Mutations in a nanobody against the ribonuclease P protein of Eubacteriales

The target was the ribonuclease P protein component from Eubacteriales: MNKALRLTNSASFNYIYRNGTALSSPILVLFYVKAAGLKFGVSVSKKVGGSVARNKAKRRIREAIRKILPRLGGNYNYVISAREGIADASFDDILGALLSLFEKAGHLKA

The starting design was a nanobody of 113 residues: DVQLVESGGGLVQPGGSLRLSCAASESLSFTDLLAWYRQGPGEQRELVAVITYGGVALYADSVKGRFTISRDNAKNMVYLLMSNLRPEDTAVYYCNRIGRSPWGQGTQVTVSS

This is the structural model for those sequences.
């Protein structure tokens, strides 16, 4: 995922947590707010495991975002929060969960 | 529980086309993503295409531009139109909801040069 698309500070994450819409699945939560551009933050629960496991989860979530990105219109800031169940999920499960949450939000373009 | 049955496979020459069908035994949830997978000889099953209830599709890089997934929610059907087939597309093709078991018998596609 392009670094220019990343949220870079805790204040931006906290703003989205406090003010955004949240949609849940068993392994992910999608938070979003309207914004001038398009940014993504990724957060992984400490319940997932140690730093190696959590970094693996972050990389896989960012790869799923990259695959979905051509179907997103922009003008939102997102946080994708991984729940502990992600440790047992395949990449396909992560991609499917995230795609479903973006569709539920109404943010996918044809 | 929902049963998914694949059909439409066969033997085809390189460059040919096939249309696979997948029939669901009952109406699917708005949240159920439907997918085609394939498993070649000695390989792991891999995701080929996925489609949302609203018709938004994603494809594996290896089939992008050649395969088209579609769904007919009223008929509980999912399709995979395969064009410009190559020998490496030879596999058993399976239809399922993302992350679900069990798997059907699949439908064999053989692309022979």
């Amino acid at each position: 995922m392009n670094k220019a698309l990343r949220l870079t500070n805790s204040a931006s994450f906290n703003y989205i947590y406090r003010n955004g819409t949240a949609l849940s699945s068993p392994i992910l939560v999608l938070f979003y707010v309207k914004a001038a551009g398009l940014k993504f933050g990724v957060s992984v629960s400490k319940k997932v495991g140690g730093s190696v496991a959590r970094n693996k989860a972050k990389r896989r979530i960012r790869e799923a975002i990259r695959k979905i990105l051509p179907r997103l219109g922009g003008n939102y800031n997102y946080v994708i929060s991984a729940r502990e169940g992600i440790a047992d999920a395949s990449f396909d499960d992560i991609l499917g969960a995230l795609l479903s949450l973006f569709e539920k939000a109404g943010h996918l373009k044809a | 529980d929902v049963q998914l049955v694949e059909s439409g496979g066969g033997l085809v020459q390189p460059g040919g086309s096939l249309r696979l069908s997948c029939a669901a035994s009952e109406s699917l949830s708005f949240t159920d993503l439907l997918a085609w997978y394939r498993q070649g000889p000695g390989e792991q099953r891999e995701l080929v295409a996925v489609i949302t209830y609203g018709g938004v599709a994603l494809y594996a890089d290896s089939v992008k531009g050649r395969f088209t997934i579609s769904r007919d929610n009223a008929k509980n059907m999912v399709y995979l139109l395969m064009s410009n087939l190559r020998p490496e597309d030879t596999a058993v093709y399976y239809c399922n909801r993302i992350g679900r078991s069990p798997w059907g018998q699949g439908t064999q596609v053989t692309v022979s040069s």

The site lay along a target helix, where L95, G96 and L99 formed a nonpolar patch between acidic D92 and D93 at one end and E103 at the other. Target loop residues R71 and L108 flanked it. The binder met this surface with L33 of CDR1, much of CDR2 from V50 to L58, and I98 of CDR3. Numbering is sequential along each chain and follows no antibody scheme. All structures and binding effects here, however plausible, were computed rather than measured.

The first variant made V56I and G99F in the starting design. Binder V56 had rested against target R71 and L108, and G99 had grazed target D93. This variant was predicted to bind far worse. It could not be placed reliably on the target, possibly because one of the larger side chains lacked room. The starting sequence remained the working design.

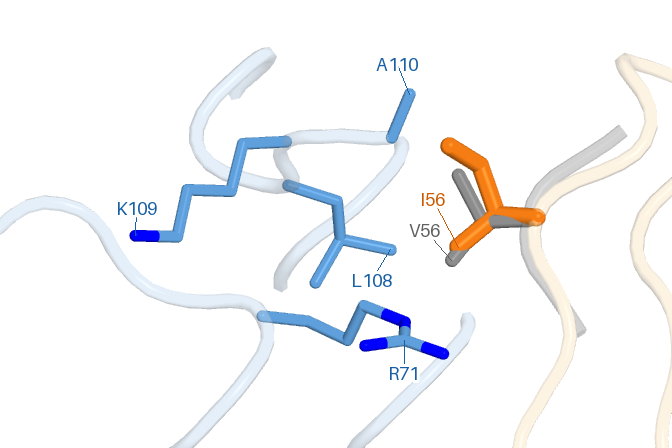
Binder V56I, with the old side chain in gray, the new one in orange, and target R71, L108, K109 and A110 in blue. Dashes in these pictures mark polar contacts in a single prediction; the discussion ignores those that don't recur across predictions.

Y53S and A57S changed two CDR2 residues. Y53 had brushed target E103, and A57 had made a backbone hydrogen bond to target R71. The predicted consequence for complex formation was little or no difference, and neither mutation was kept. S53 hydrogen-bonded to E103 and S57 preserved the bond to R71, which plausibly depended little on the side chain.

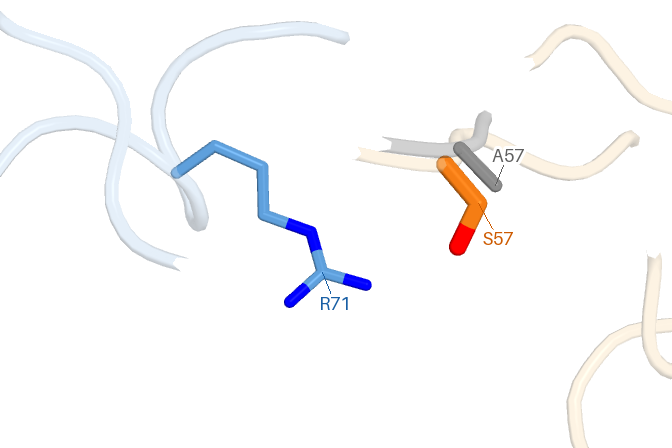
Binder A57S beside target R71.

T52N and L58D replaced two binder residues that lay against target L99, with T52 also touching and hydrogen-bonding to target E103. The prediction flagged a possible large loss of affinity, and the pair was dropped. No dependable complex emerged. A charged aspartate beside leucine may have been costly, or asparagine may have been unable to mimic threonine's combination of methyl and hydroxyl groups.

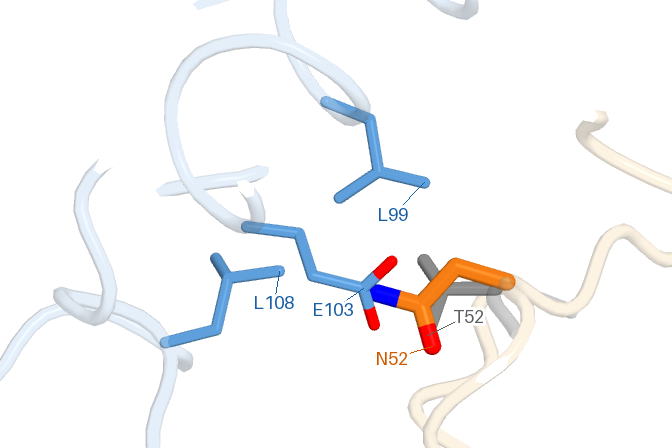
Binder T52N laid onto the earlier design's pose, with target L99, E103 and L108.

F30L and T52F came next. Binder F30 had only skimmed target E103, whereas T52 had spanned target L99 and E103. For this binder, the pair was expected to hinder binding severely, and it was discarded. The binding geometry was uncertain, but a phenyl ring cannot supply threonine's hydrogen bond and may have been too large for its place.

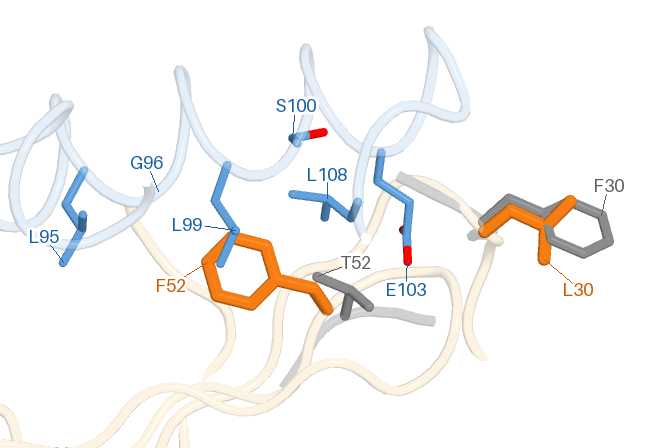
Binder T52F and F30L laid onto the earlier design's pose, with target residues including L99 and E103.

G55H and I98P altered a binder glycine at the fringe of target E103 and an isoleucine seated on target D92 and G96. The variant was modelled as binding far worse and was set aside. With no trustworthy pose, the cause stayed open, although removing glycine and introducing proline can each restrict the shapes available to a loop.

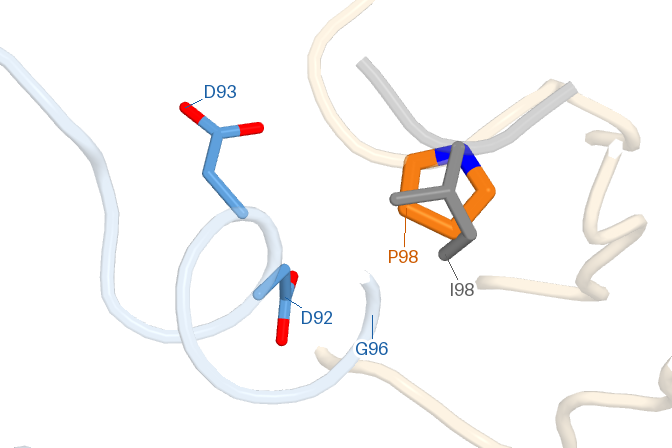
Binder I98P with target D92, D93 and G96.

L33V was paired with G54H. Binder L33 had covered target G96, L99 and S100, and G54 had offered only a backbone hydrogen bond to target E103. The computed effect on complex formation was a large gain, and this became the working design. H54 kept the backbone bond, added another hydrogen bond to E103 and lay against it, while binder Y53 gained its own backbone bond there. The smaller V33 retained contact with target L99, though binder V50 eased away from it. A fuller grip on E103 was a plausible explanation, but neither mutation was tested alone.

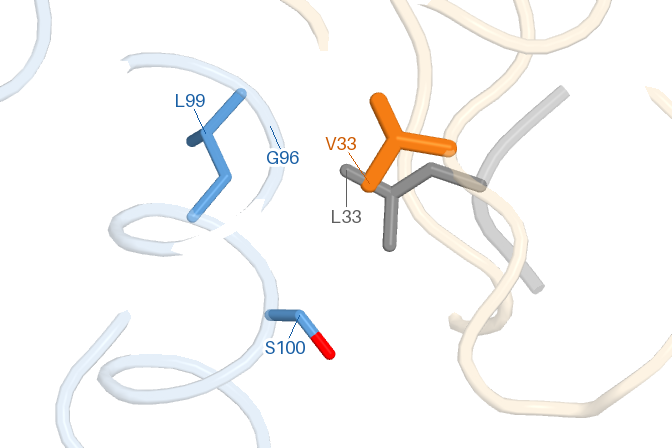
Binder L33V with target G96, L99 and S100.

Y53W and I98L were made on that background, where Y53 had its backbone bond to target E103 and I98 lay across target D92, L95 and G96. The calculation pointed to a possible steep fall in affinity, so the working design stood. W53 and L98 kept the same partners as their predecessors, and the contacts did not explain the result.

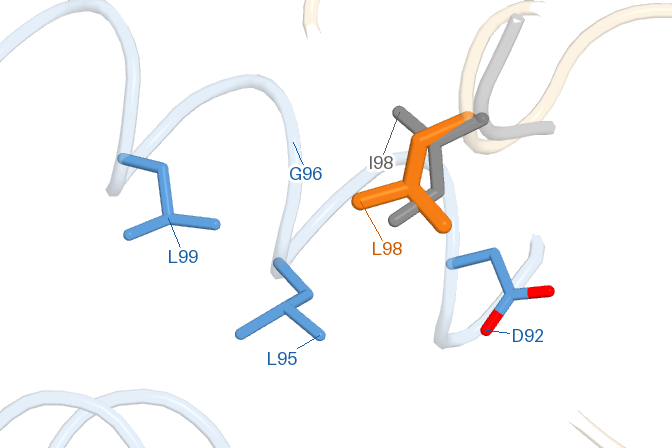
Binder I98L with target D92, L95, G96 and L99.

Y53W was then combined with H54R. Both old residues had made backbone bonds to target E103, with H54 adding close contact and a further hydrogen bond. These mutations were predicted to help binding, and both were carried forward. The backbone bonds survived, and R54 leaned on E103 without histidine's extra bond. A positive charge near the glutamate may have helped, although its contribution could not be separated from tryptophan's.

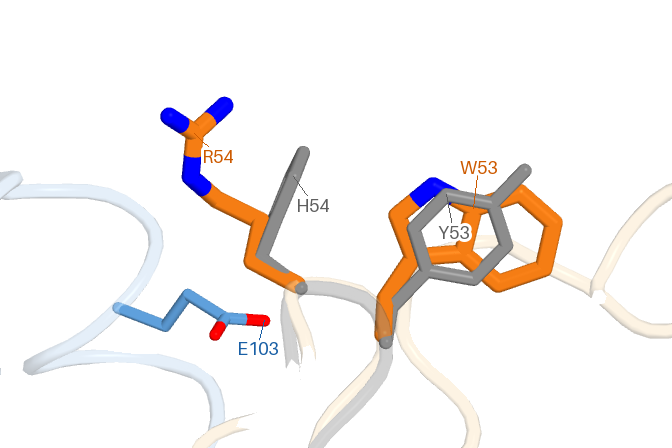
Binder H54R and Y53W beside target E103.

T31D and I98P changed a binder residue lightly touching target S100 and the one covering target D92, L95 and G96. This variant was expected to bind far worse and was not kept. D31 gained a backbone bond to S100 and a salt bridge to target K104. Binder R54 added a salt bridge and hydrogen bond to target E103, and V50 returned to target L99. However, P98 reached only G96, binder framework residue Y37 lost a hydrogen bond to D92, and W53 lost its bond to E103. These losses apparently outweighed the new contacts.

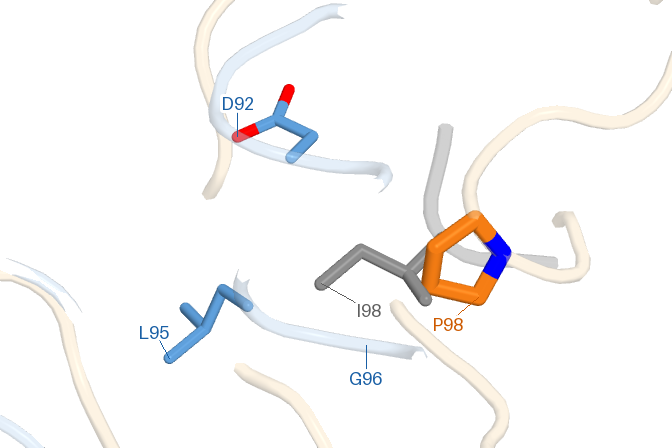
Binder I98P with target D92, L95 and G96.

R54Y and G99I replaced the binder arginine against target E103 and the glycine bordering target D92 and D93. The modelled consequence was a large loss in binding, and neither was adopted. Y54 preserved the E103 contacts and I99 merely grazed D93, but binder V33 left target L99 and binder I98 left target L95. Added bulk may have shifted the binder off the nonpolar patch.

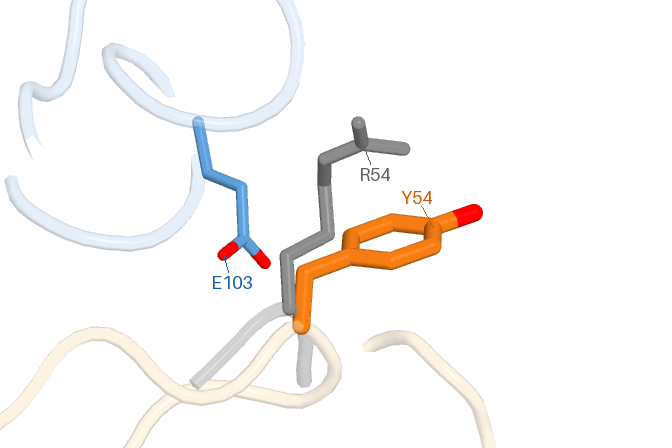
Binder R54Y beside target E103.

G55D and G99E replaced binder glycines in faint contact with the target, G55 at E103 and G99 at D92 and D93. A possible large drop in affinity was flagged in the prediction, and the pair was rejected. No reliable pose was found. Each new carboxylate would have approached an acidic target residue, making repulsion a reasonable guess, alongside the cost of losing glycine.

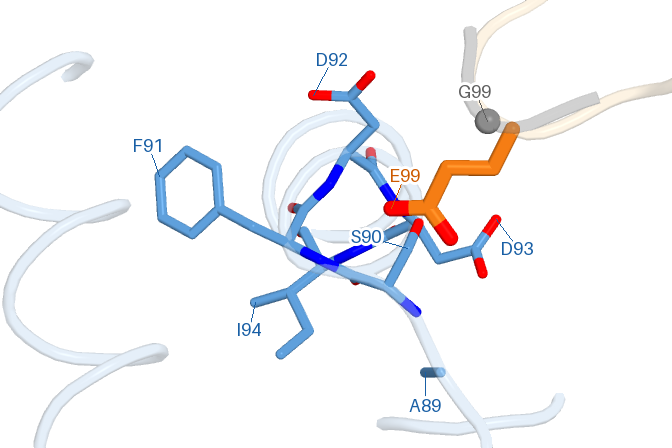
Binder G99E laid onto the earlier design's pose, with target residues including S90, D92 and D93.

F30E was tried with I98L. Binder F30 had no consistent partner, while I98 sat on target D92, L95 and G96. Here the pair was computed to help binding, and both entered the working design. E30 likewise made no stable contact and L98 kept isoleucine's partners, leaving the gain unexplained. Y53W and I98L were now both present despite their earlier poor showing together, suggesting that their effects depended on the rest of the sequence.

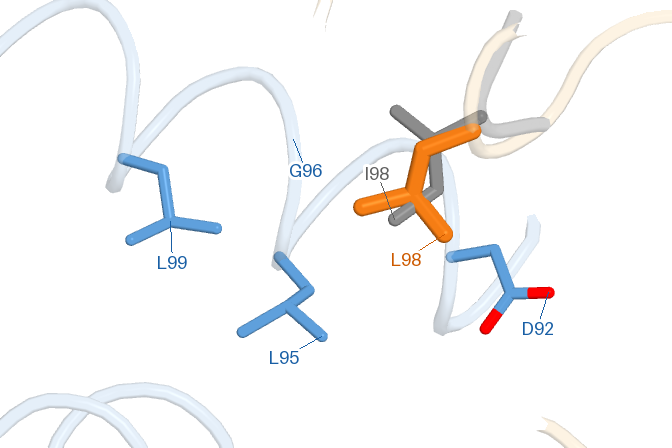
Binder I98L among target D92, L95, G96 and L99.

V56L and L98F enlarged two nonpolar binder residues. V56 had met target R71 and L108, and L98 had met target D92, L95 and G96. The variant was predicted to bind far worse and was dropped. Its placement was unresolved, so crowding at either position was only an inference.

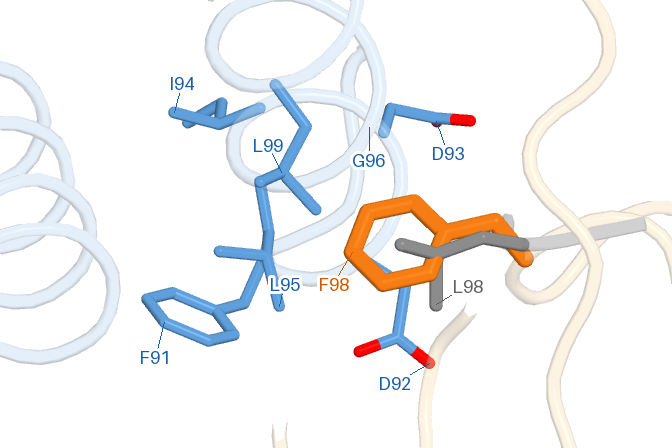
Binder L98F laid onto the earlier design's pose, with target residues including D92, L95 and G96.

G55R and V56H changed neighbours in CDR2, the glycine near target E103 and the valine against target R71 and L108. The expected result for complex formation was a large loss, leaving the working design unchanged. R55 scarcely reached E103. H56 stayed against L108 and hydrogen-bonded to its backbone and to E103, but gave up R71. The new bonds may not have compensated for losing valine's fit or glycine's flexibility.

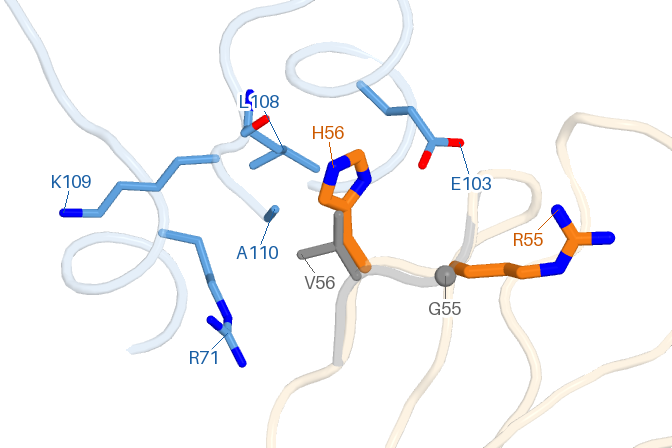
Binder V56H and G55R with target residues including R71, E103 and L108.

V50F and G99K replaced two marginal binder contacts, V50 near target L99 and G99 near target S90, D92 and D93. The prediction signalled a possible major loss of affinity, and neither was retained. F50 spread over target L95, G96 and L99, and K99 formed a salt bridge with D93. Binder R54 gained a salt bridge to target E103, and binder L47 reached D92. Yet binder V33 slid from target G96 and L99 to S100, and Y37 lost its bond to D92, suggesting that the additions displaced a better fit.

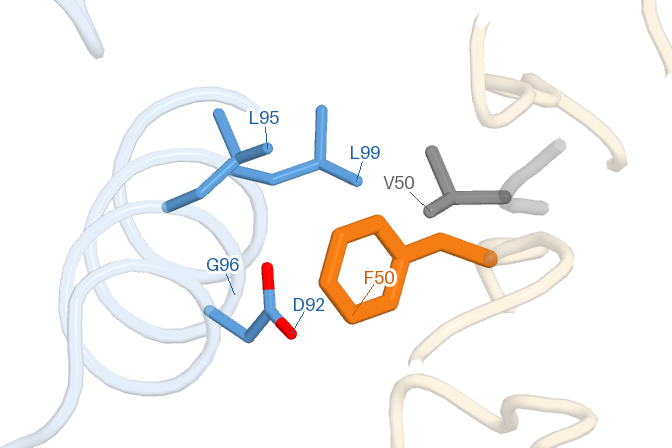
Binder V50F with target D92, L95, G96 and L99.

T31N accompanied the reversion W53Y. Binder T31 had brushed target S100, and W53 had made a backbone bond to target E103. The pair was modelled as roughly neutral for binding and was not taken up. N31 hydrogen-bonded to target S100 and K104, and Y53 kept the backbone bond. Surface hydrogen bonds often just replace bonds to water, which may have applied here.

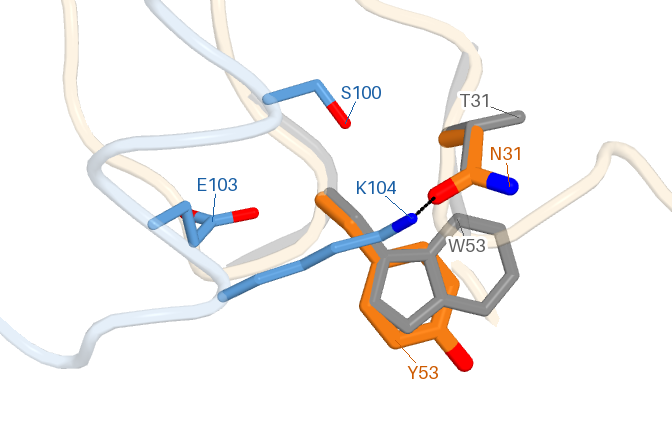
Binder T31N and W53Y with target S100, E103 and K104.

V50I and L98H altered the binder valine at the edge of target L99 and the leucine on target D92, L95 and G96. This variant was computed to bind far worse and was set aside. I50 reached L95 and L99, while binder V33 lost L99. H98 kept G96 but traded D92 and L95 for contact and a hydrogen bond with target D93. Either mutation could have disturbed the seating on the helix.

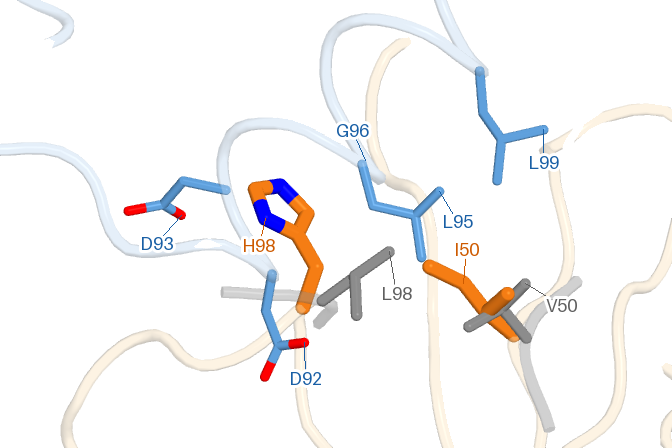
Binder L98H and V50I with target D92, D93, L95, G96 and L99.

E30S and L98T replaced a binder glutamate with no regular partner and, again, the leucine on target D92, L95 and G96. The predicted effect on complex formation was negligible, and the working design stayed. S30 skimmed target E103, while T98 held D92 and G96 without L95. Contact with L95 therefore seemed dispensable, at least alongside E30S.

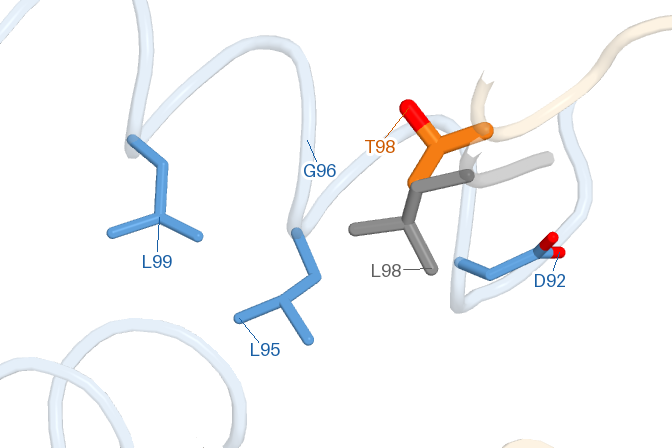
Binder L98T with target D92, L95, G96 and L99.

The best design overall carried F30E, L33V, Y53W, G54R and I98L. It was predicted to bind far better than the start, through a confidently modelled interface. Its sequence was: DVQLVESGGGLVQPGGSLRLSCAASESLSETDVLAWYRQGPGEQRELVAVITWRGVALYADSVKGRFTISRDNAKNMVYLLMSNLRPEDTAVYYCNRLGRSPWGQGTQVTVSS

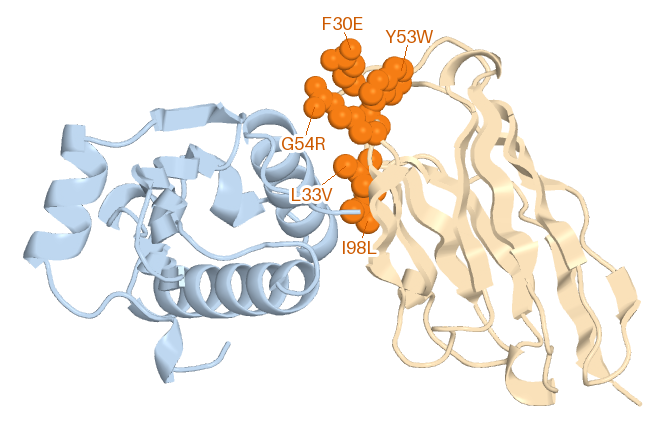
The whole final complex, with the target in pale blue, the binder in pale orange and the side chains that differ from the start as orange spheres.

The predictions favored a binder that held target E103 through CDR2, with a small hydroxyl-bearing T52, backbone hydrogen bonds from positions 53 and 54, and histidine or arginine at 54. They favored moderately sized aliphatic side chains on the helix: V33 and L58 against target L99, and leucine or isoleucine at 98 against target D92 and G96, where threonine also appeared tolerable. Binder Y37 supplied a hydrogen bond to D92, while V56 and the A57 backbone engaged target R71, with V56 also covering target L108.

The predictions disfavored every variant that replaced binder G55, G99, T52 or V56, enlarged V50, made L58 acidic, or put proline, phenylalanine or histidine at 98. Mutations always came in pairs, so these cautions did not establish individual causes. On the whole, preserving the close fit on the target helix counted for more in predicted binding than adding salt bridges or hydrogen bonds around it.